# Mutating a nanobody against an SCP domain from Haemonchus placei

The site on this target, an SCP domain-containing protein from Haemonchus placei, posed a mixed chemical problem. Its helices placed leucines and aromatic rings beside charged side chains, most of them acidic, while nearby strands and an N-terminal loop offered more rings and backbone groups. A binder had to cover greasy surface while leaving the polar groups either in water or paired with a partner.

Target sequence: MYTNDLVWSDEWAKKALDWAKSPEYSENVDPDLVVAGRRLIDNASDKPVWKKILDVLEDQFDEAEAELESLPPGTVYGCSGYMGTRNTKDDYVTAVCLYEKQ

Starting nanobody sequence: QVQLQESGGGLVQAGGSLRLSCAASGGISRRYGMGWFRQAPGKEREFVAASVWIIHSTYYADSVRGRFTISRDNAKNTVYLEMNSLKPEDTAVYYCAARRIGEVDDARPDEDGFWGQGTQVTVSS

Structure prediction before any mutation:
Amino acid sequence: MYTNDLVWSDEWAKKALDWAKSPEYSENVDPDLVVAGRRLIDNASDKPVWKKILDVLEDQFDEAEAELESLPPGTVYGCSGYMGTRNTKDDYVTAVCLYEKQ
Amino acid sequence: QVQLQESGGGLVQAGGSLRLSCAASGGISRRYGMGWFRQAPGKEREFVAASVWIIHSTYYADSVRGRFTISRDNAKNTVYLEMNSLKPEDTAVYYCAARRIGEVDDARPDEDGFWGQGTQVTVSS
Repeated sequence: MYTNDLVWSDEWAKKALDWAKSPEYSENVDPDLVVAGRRLIDNASDKPVWKKILDVLEDQFDEAEAELESLPPGTVYGCSGYMGTRNTKDDYVTAVCLYEKQ
Repeated sequence: QVQLQESGGGLVQAGGSLRLSCAASGGISRRYGMGWFRQAPGKEREFVAASVWIIHSTYYADSVRGRFTISRDNAKNTVYLEMNSLKPEDTAVYYCAARRIGEVDDARPDEDGFWGQGTQVTVSS
């Protein structure tokens, strides 16, 4: 287990939220690593939003395991999730973690 | 390889407090959260609280929100459950578990998680 090698940042969590809300926000930040995903939500699902966010992140952490393991101790990061509604019936969840090496 | 060891259970009067500890050995991957579950006699095991440290988040069952606090000591690789305002209905065996973050509140035993042996909490009226 990576026992607190990384340093949580409310500032980077806010950036992660802005990233999750707007695809164009990514042009205004330059993190060293991005772990992000989006998943369409089955409207029949009654899972809480926080579980849907964690489902997305679990898949993305699995895919990025090697990159995450290579982050130096003291790397600063933040995460956020956002549930969006399209003008159709389908909802989606975006989850974003942004990392900056020091 | 991961082993979880609970401690801190006991007998306490209603309105009292207890602090449970769960020490992990062998390390736990970033894809796991750590949490607490409980099982009262004749009932199914139920979720109590979880800490997903990688995303700096905690989650609580509605029945304990505002009374219980989960916390983590990274230097000791230990998670805690501070239980306040205890009620007789909190009487149960409390289990520490490490679960994948997508299943952090799933009480079902399975091969993808790690479970402690449990510690008894008894709240008398």

Residues are numbered sequentially along each chain, not by an antibody scheme. Nothing was measured in a laboratory: every structure and every outcome was computed. Each mutant was made from, and compared with, the best design up to that point, called the parent sequence.

In the starting model, the binder's first recognition loop, CDR1, lay near the target's N-terminus and reached target Asp62 and Glu65 through Arg31. CDR2 met mostly hydrophobic residues, and CDR3 ran along the helical surface from target Trp50 to Asp62.

Mutant 1. In the modelled complex, the I55Y mutant bound far less favorably than the parent sequence. Binder Ile55, in CDR2, had nestled among target Leu54, Leu57, Phe61 and Cys79. Tyrosine is longer and ends in a hydroxyl that is costly to bury, so it probably suited neither the shape nor the chemistry of this pocket. The mutant could not be placed reliably on the target, leaving its own contacts unknown.

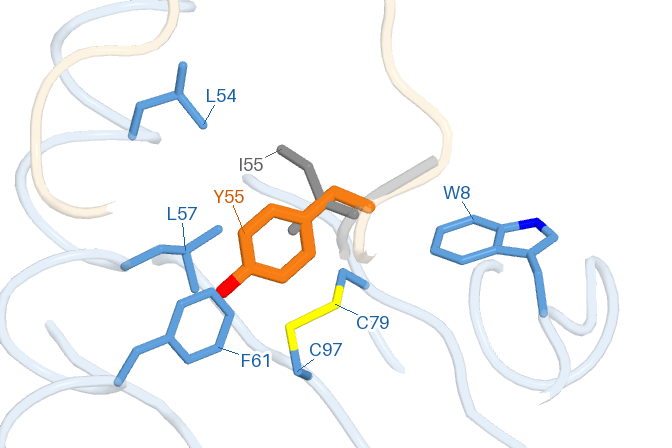
Binder mutation I55Y is overlaid on the parent pose near target Leu54, Leu57, Phe61 and Cys79, with the old side chain gray, the new one orange and target residues blue. Each close-up shows one of several predicted models, with close polar atoms joined by dashes; the text counts only contacts that most of the models share.

Mutant 2. H56V, it seemed, left predicted affinity much lower. Binder His56 in CDR2 had rested against target Trp8, and no dependable binding arrangement emerged with valine. A flat imidazole can lie against an indole ring in a way that a short, branched side chain cannot, which may explain why a more hydrophobic residue was no substitute.

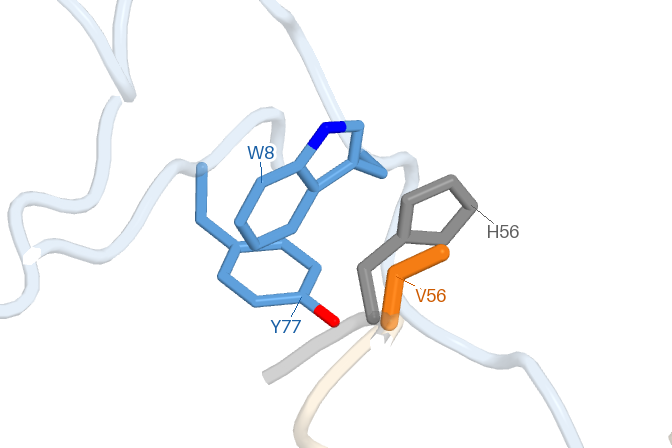
Binder mutation H56V is overlaid on the parent pose beside target Trp8 and Tyr77.

Mutant 3. Together, I28K, H56D and D105S were expected to lower affinity sharply. Binder Ile28 in CDR1 had made a backbone-to-backbone hydrogen bond with target Met1, and binder His56 had touched target Trp8. In CDR3, Asp105 had lain against target Trp50 and Lys51, forming a salt bridge with the lysine. Serine cannot supply that charge, and aspartate is a poor partner for an indole face, but the blame could not be divided.

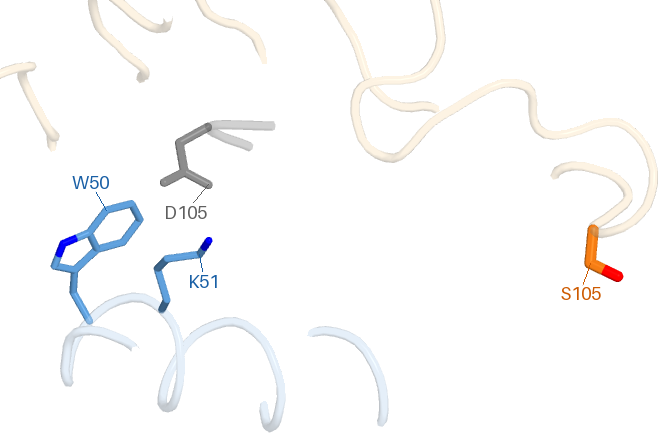
Binder mutation D105S is overlaid on the parent pose beside target Trp50 and Lys51.

Mutant 4. The combination of H56T, G102S and V104P was predicted to be far looser than the parent sequence. Besides the ring contact between binder His56 and target Trp8, the parent had a backbone hydrogen bond from Gly102 to target Glu58 and a contact from Val104 to target Trp50. The new contacts could not be determined. Losing the ring might have been enough, as with H56V, although the other mutations could also have reshaped CDR3.

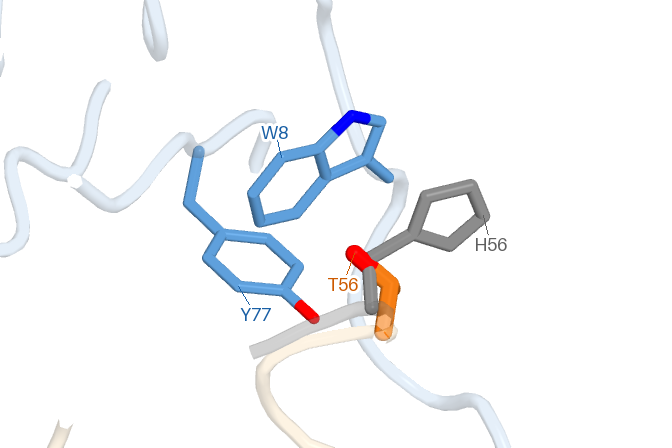
Binder mutation H56T is overlaid on the parent pose near target Trp8 and Tyr77.

Mutant 5. The mutations were S29F, I55Y and I101M, and the computed hold on the target was much looser. Binder Ser29 in CDR1 had only grazed target Met1, whereas Ile101 in CDR3 had covered target Leu57, Glu58 and Phe61, sharing a patch with binder Ile55. No convincing complex emerged. Since I55Y had been very damaging alone, this mutant revealed little about the other two mutations.

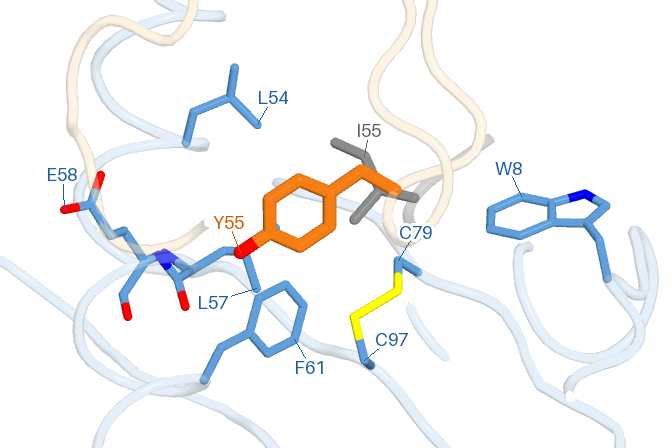
Binder mutation I55Y is overlaid on the parent pose among target Leu54, Leu57, Glu58, Phe61 and Cys79.

Mutant 6. When modelled with the target, the mutant carrying R30S, W53E and I54V bound far less favorably than the parent sequence. Binder Arg30 had leaned on target Tyr2 and Leu6, binder Trp53 on target Tyr2, and binder Ile54 on target Phe61. The latter two, both in CDR2, had also made backbone hydrogen bonds to target Tyr77. Packing may have shifted, but the mutant's position was too uncertain to confirm this or identify a culprit.

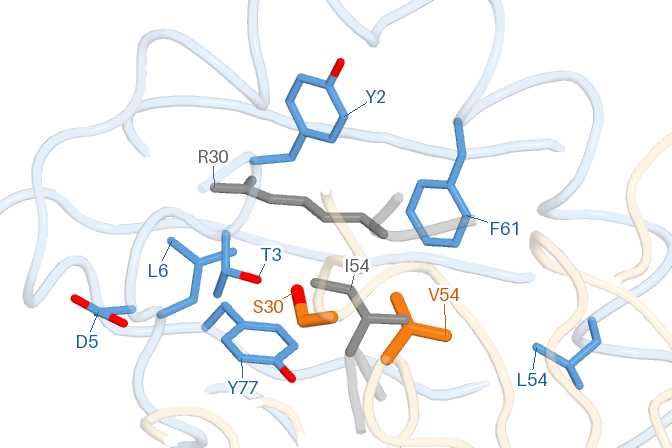
Binder mutations R30S and I54V are shown with target Tyr2, Leu6, Phe61 and Tyr77.

Mutant 7. R30S, V104P and D105Y appeared to leave predicted affinity far lower. They altered both ends of the interface, where binder Arg30 had met target Tyr2 and Leu6, and binder Val104 and Asp105 had met target Trp50. Tyrosine could not preserve the salt bridge to target Lys51, and proline may have distorted the loop beside it. Neither explanation could be checked without a reliable model of the mutant.

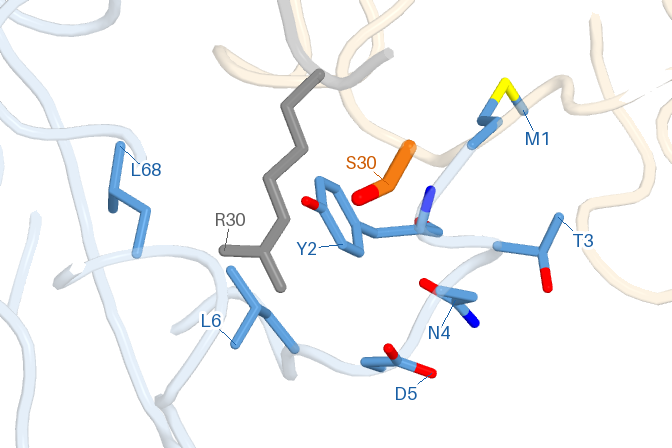
Binder mutation R30S is overlaid on the parent pose near target Met1, Tyr2, Thr3 and Leu6.

Mutant 8. G102R in CDR3 was expected to leave affinity about intact. The arginine kept glycine's backbone hydrogen bond to target Glu58, lay against that residue and added a salt bridge to target Asp59. Elsewhere, binder Trp53 lost contact with target Tyr2. The gains and loss may have cancelled, or the salt bridge may have been worth little, as is common when charges are already well hydrated. The mutation was not carried forward.

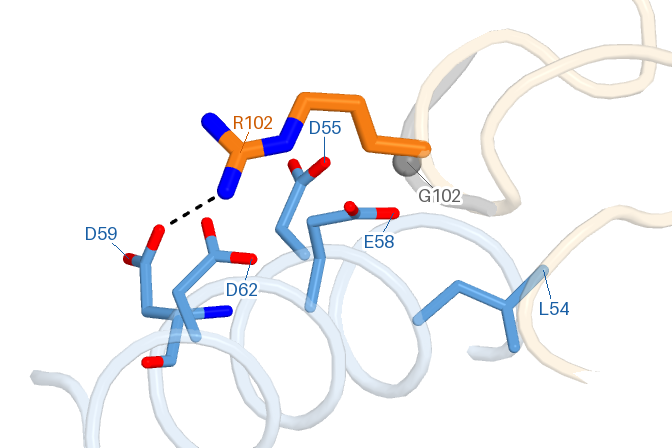
Binder mutation G102R is shown with target Asp55, Glu58, Asp59 and Asp62.

Mutant 9. The mutant with I28Y, I54V and Y59A was predicted to be much looser than the parent sequence. Binder Ile28 had bonded to target Met1, binder Ile54 had met target Phe61 and Tyr77, and Tyr59 in CDR2 had spanned target Trp50 and Leu54. Alanine could hardly cover the same hydrophobic surface as that ring. This was a plausible cause, but the new arrangement was unclear and the mutations were not separated.

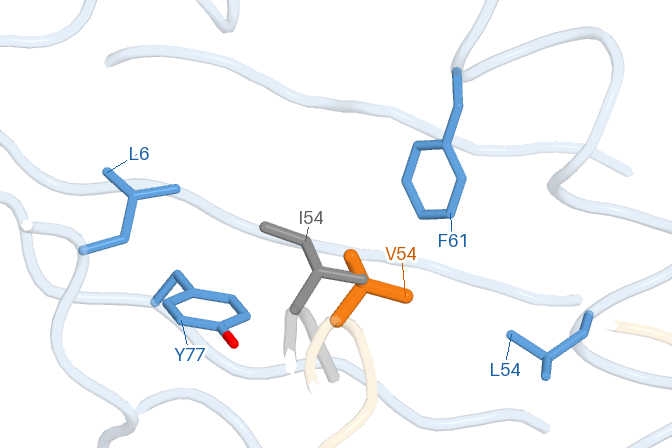
Binder mutation I54V is shown with target Leu6, Leu54, Phe61 and Tyr77.

Mutant 10. With I55F, R100Y and V104D, the computed hold on the target was far weaker. Binder Arg100 in CDR3 had formed salt bridges with target Glu58 and Asp62, which neutral tyrosine cannot do. Phenylalanine may have crowded the pocket that held binder Ile55, and aspartate put a charge where binder Val104 had touched target Trp50. Any of these could have mattered, and no credible placement distinguished them.

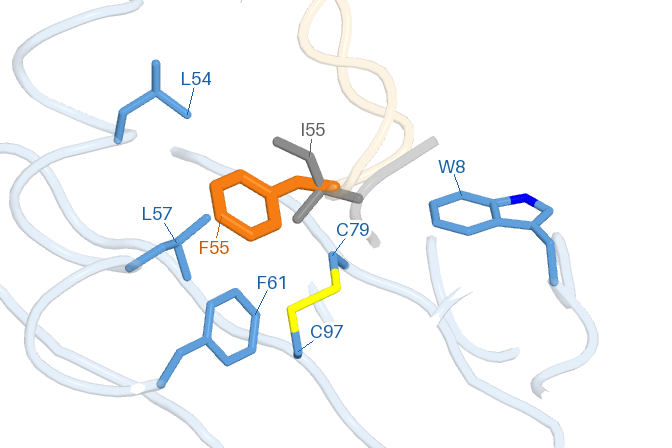
Binder mutation I55F is shown with target Leu54, Leu57, Phe61 and Cys79.

Mutant 11. In the predicted complex, the I55A mutant bound much less favorably than the parent sequence. Its contacts were unresolved, but a lone methyl group presumably left unfilled the space among target Leu54, Leu57, Phe61 and Cys79. Taken with I55Y, this suggested a pocket with a preferred size, where too little side chain was costly and so was too much.

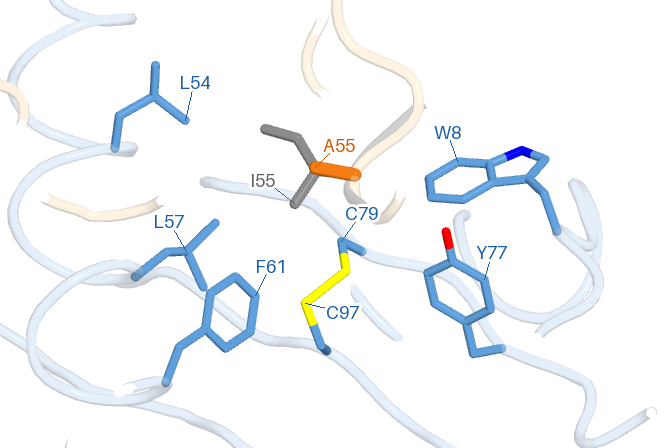
Binder mutation I55A is overlaid on the parent pose among target Leu54, Leu57, Phe61 and Cys79.

Mutant 12. I28V, V104N and D105G seemed to leave modelled affinity much lower. Binder Ile28 had held target Met1 through its backbone, which valine could in principle also do. The CDR3 mutations were more drastic, making a neighbor of target Trp50 polar and removing the charge paired with target Lys51. They were the likelier cause on chemical grounds, though no clear structure backed this up.

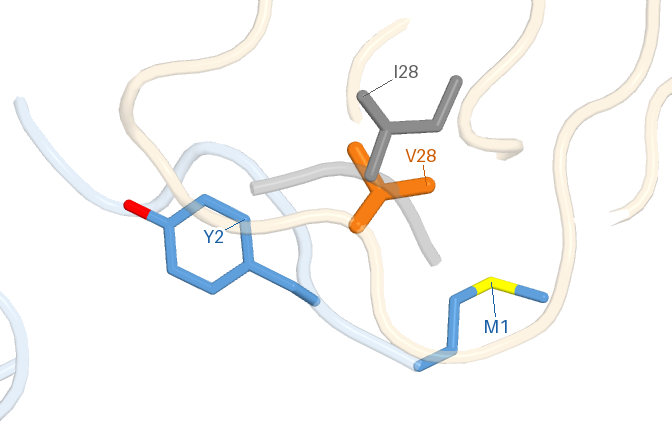
Binder mutation I28V is shown beside target Met1 and Tyr2.

Mutant 13. G102P was expected to lower affinity for the target. Binder Gly102 had bonded to target Glu58 through its backbone, and the proline mutant had no well-defined placement. Proline lacks the amide hydrogen that glycine and arginine share, and it restricts backbone angles. This position could apparently accept a side chain provided its backbone remained able to make the bond.

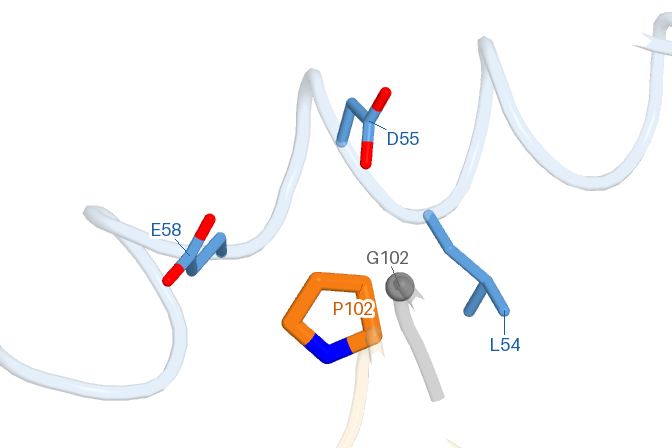
Binder mutation G102P is shown with target Leu54, Asp55 and Glu58.

Mutant 14. I54L, I55V and I101L together were predicted to bind more loosely than the parent sequence. All three new residues still touched target Phe61, but each gave something up. Binder Leu54 lacked the backbone hydrogen bond to target Tyr77, binder Val55 no longer reached target Leu54 or Leu57, and binder Leu101 lost target Leu57. Binder Trp53 also parted from target Tyr2. Staying hydrophobic was evidently not enough, and shape probably mattered too.

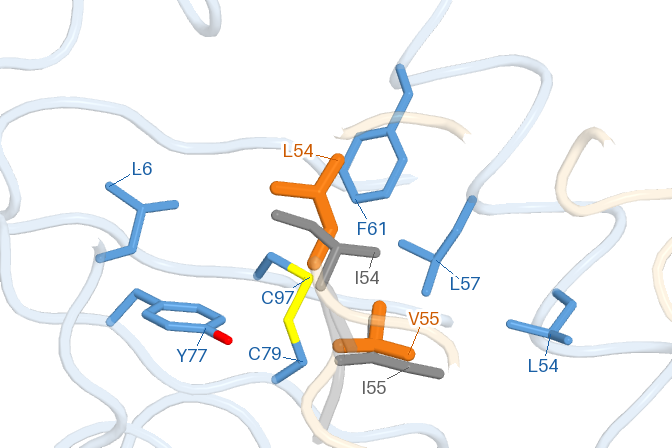
Binder mutations I55V and I54L are shown with target Leu54, Leu57, Phe61, Tyr77 and Cys79.

Mutant 15. The mutations were I28V, R30N and W53E, and the computed hold on the target was tighter. Where binder Arg30 had leaned on target Tyr2 and Leu6, Asn30 touched target Tyr2 and Thr3 and hydrogen-bonded to the tyrosine. Binder Glu53 gave up tryptophan's contact with target Tyr2 but kept the backbone bond to target Tyr77, while binder Val28 only brushed target Met1, without the earlier hydrogen bond. A compact amide may have suited the N-terminal loop, but no single mutation could be credited. All three entered the parent sequence.

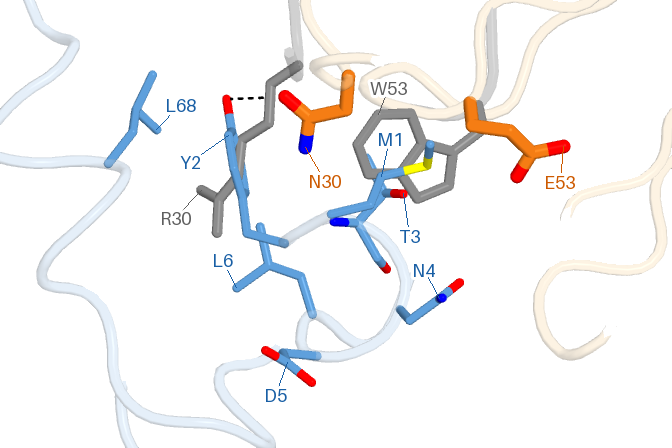
Binder mutations R30N and W53E are shown with target Met1, Tyr2, Thr3 and Leu6.

Mutant 16. Modelled with the target, the I54A mutant bound more favorably than the new parent sequence. Binder Ala54 kept the contact with target Phe61 and the backbone bond to target Tyr77, and it gained both packing and a backbone hydrogen bond with target Tyr2. The smaller side chain may have let the N-terminal loop come closer. Valine here had been tried only alongside other mutations and in the original parent, so those losses did not test the idea. I54A was carried forward.

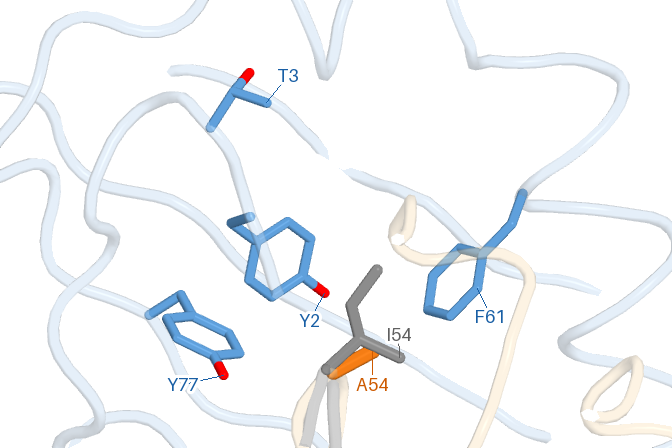
Binder mutation I54A is shown with target Tyr2, Thr3, Phe61 and Tyr77.

Mutant 17. V52I appeared to leave predicted affinity far lower. Binder Val52 in CDR2 had sat against target Leu54, and the isoleucine mutant could not be positioned with any certainty. That contact alone did not explain so large a loss from one extra carbon, though there may have been no room for it without displacing the loop.

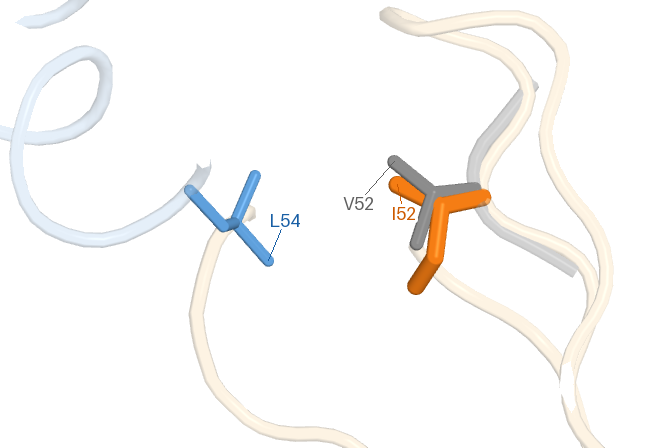
Binder mutation V52I is shown beside target Leu54.

Mutant 18. H56Q was expected to lower affinity greatly. Binder His56 had still rested on target Trp8, and glutamine gave no trustworthy complex. Glutamine can mimic some of histidine's hydrogen bonding but has no ring. With valine also failing alone, and aspartate and threonine in combinations, the aromatic ring seemed the likeliest requirement.

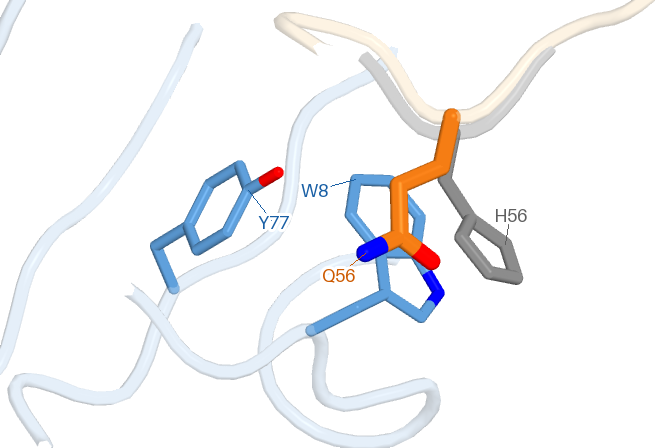
Binder mutation H56Q is overlaid on the parent pose beside target Trp8 and Tyr77.

Mutant 19. The N30D mutant was predicted to be far looser than the parent sequence. In that parent, binder Asn30 lay against target Tyr2, while the aspartate's contacts could not be established. The two side chains have nearly the same shape, so the loss probably came from placing a negative charge against the target or from removing the amide's hydrogen-bond donor.

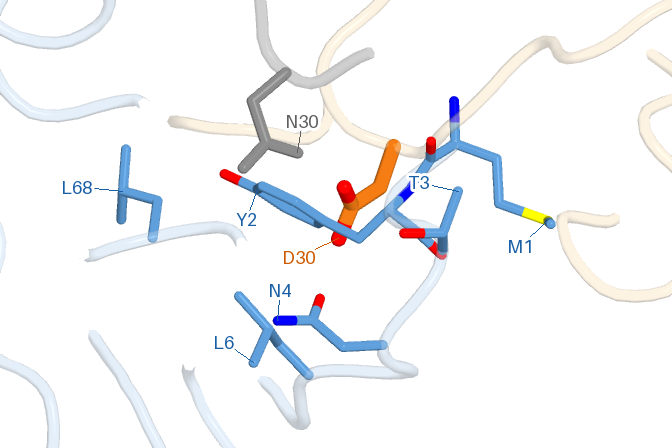
Binder mutation N30D is overlaid on the parent pose near target Met1, Tyr2, Thr3 and Asn4.

The best design was mutant 16, carrying I28V, R30N, W53E and I54A. It was predicted to bind far better than the starting nanobody, although confidence in its modelled interface was only moderate.

Final nanobody sequence: QVQLQESGGGLVQAGGSLRLSCAASGGVSNRYGMGWFRQAPGKEREFVAASVEAIHSTYYADSVRGRFTISRDNAKNTVYLEMNSLKPEDTAVYYCAARRIGEVDDARPDEDGFWGQGTQVTVSS

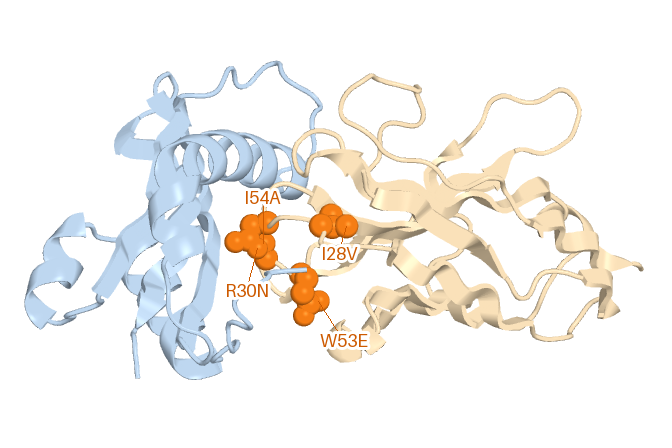
The final complex is shown with the target pale blue, the binder pale orange and the side chains changed by I28V, R30N, W53E and I54A as orange spheres.

Against this target, the predictions favored a closely fitted hydrophobic center. In the binder, that meant isoleucine at position 55 against target Leu57 and Cys79, valine at 52 against target Leu54, and the histidine ring at 56 against target Trp8. Binder Tyr59, Ile101 and Val104 covered the helical patch from target Trp50 to Phe61. Around it, binder Arg31 and Arg100 paired with the target's acidic residues, and binder Asp105 with target Lys51, although none of these six was tested alone.

Near the target's N-terminus, the predictions favored compact side chains and backbone hydrogen bonds: alanine at binder position 54, bonding to target Tyr2 and Tyr77, and a neutral amide at 30. Binder Val28 and Glu53 made backbone bonds to target Met1 and Tyr77 respectively in the final model. The predictions disfavored a much larger or smaller residue at binder position 55, loss of the ring at 56, extra bulk at 52, a negative charge at 30 and proline at 102.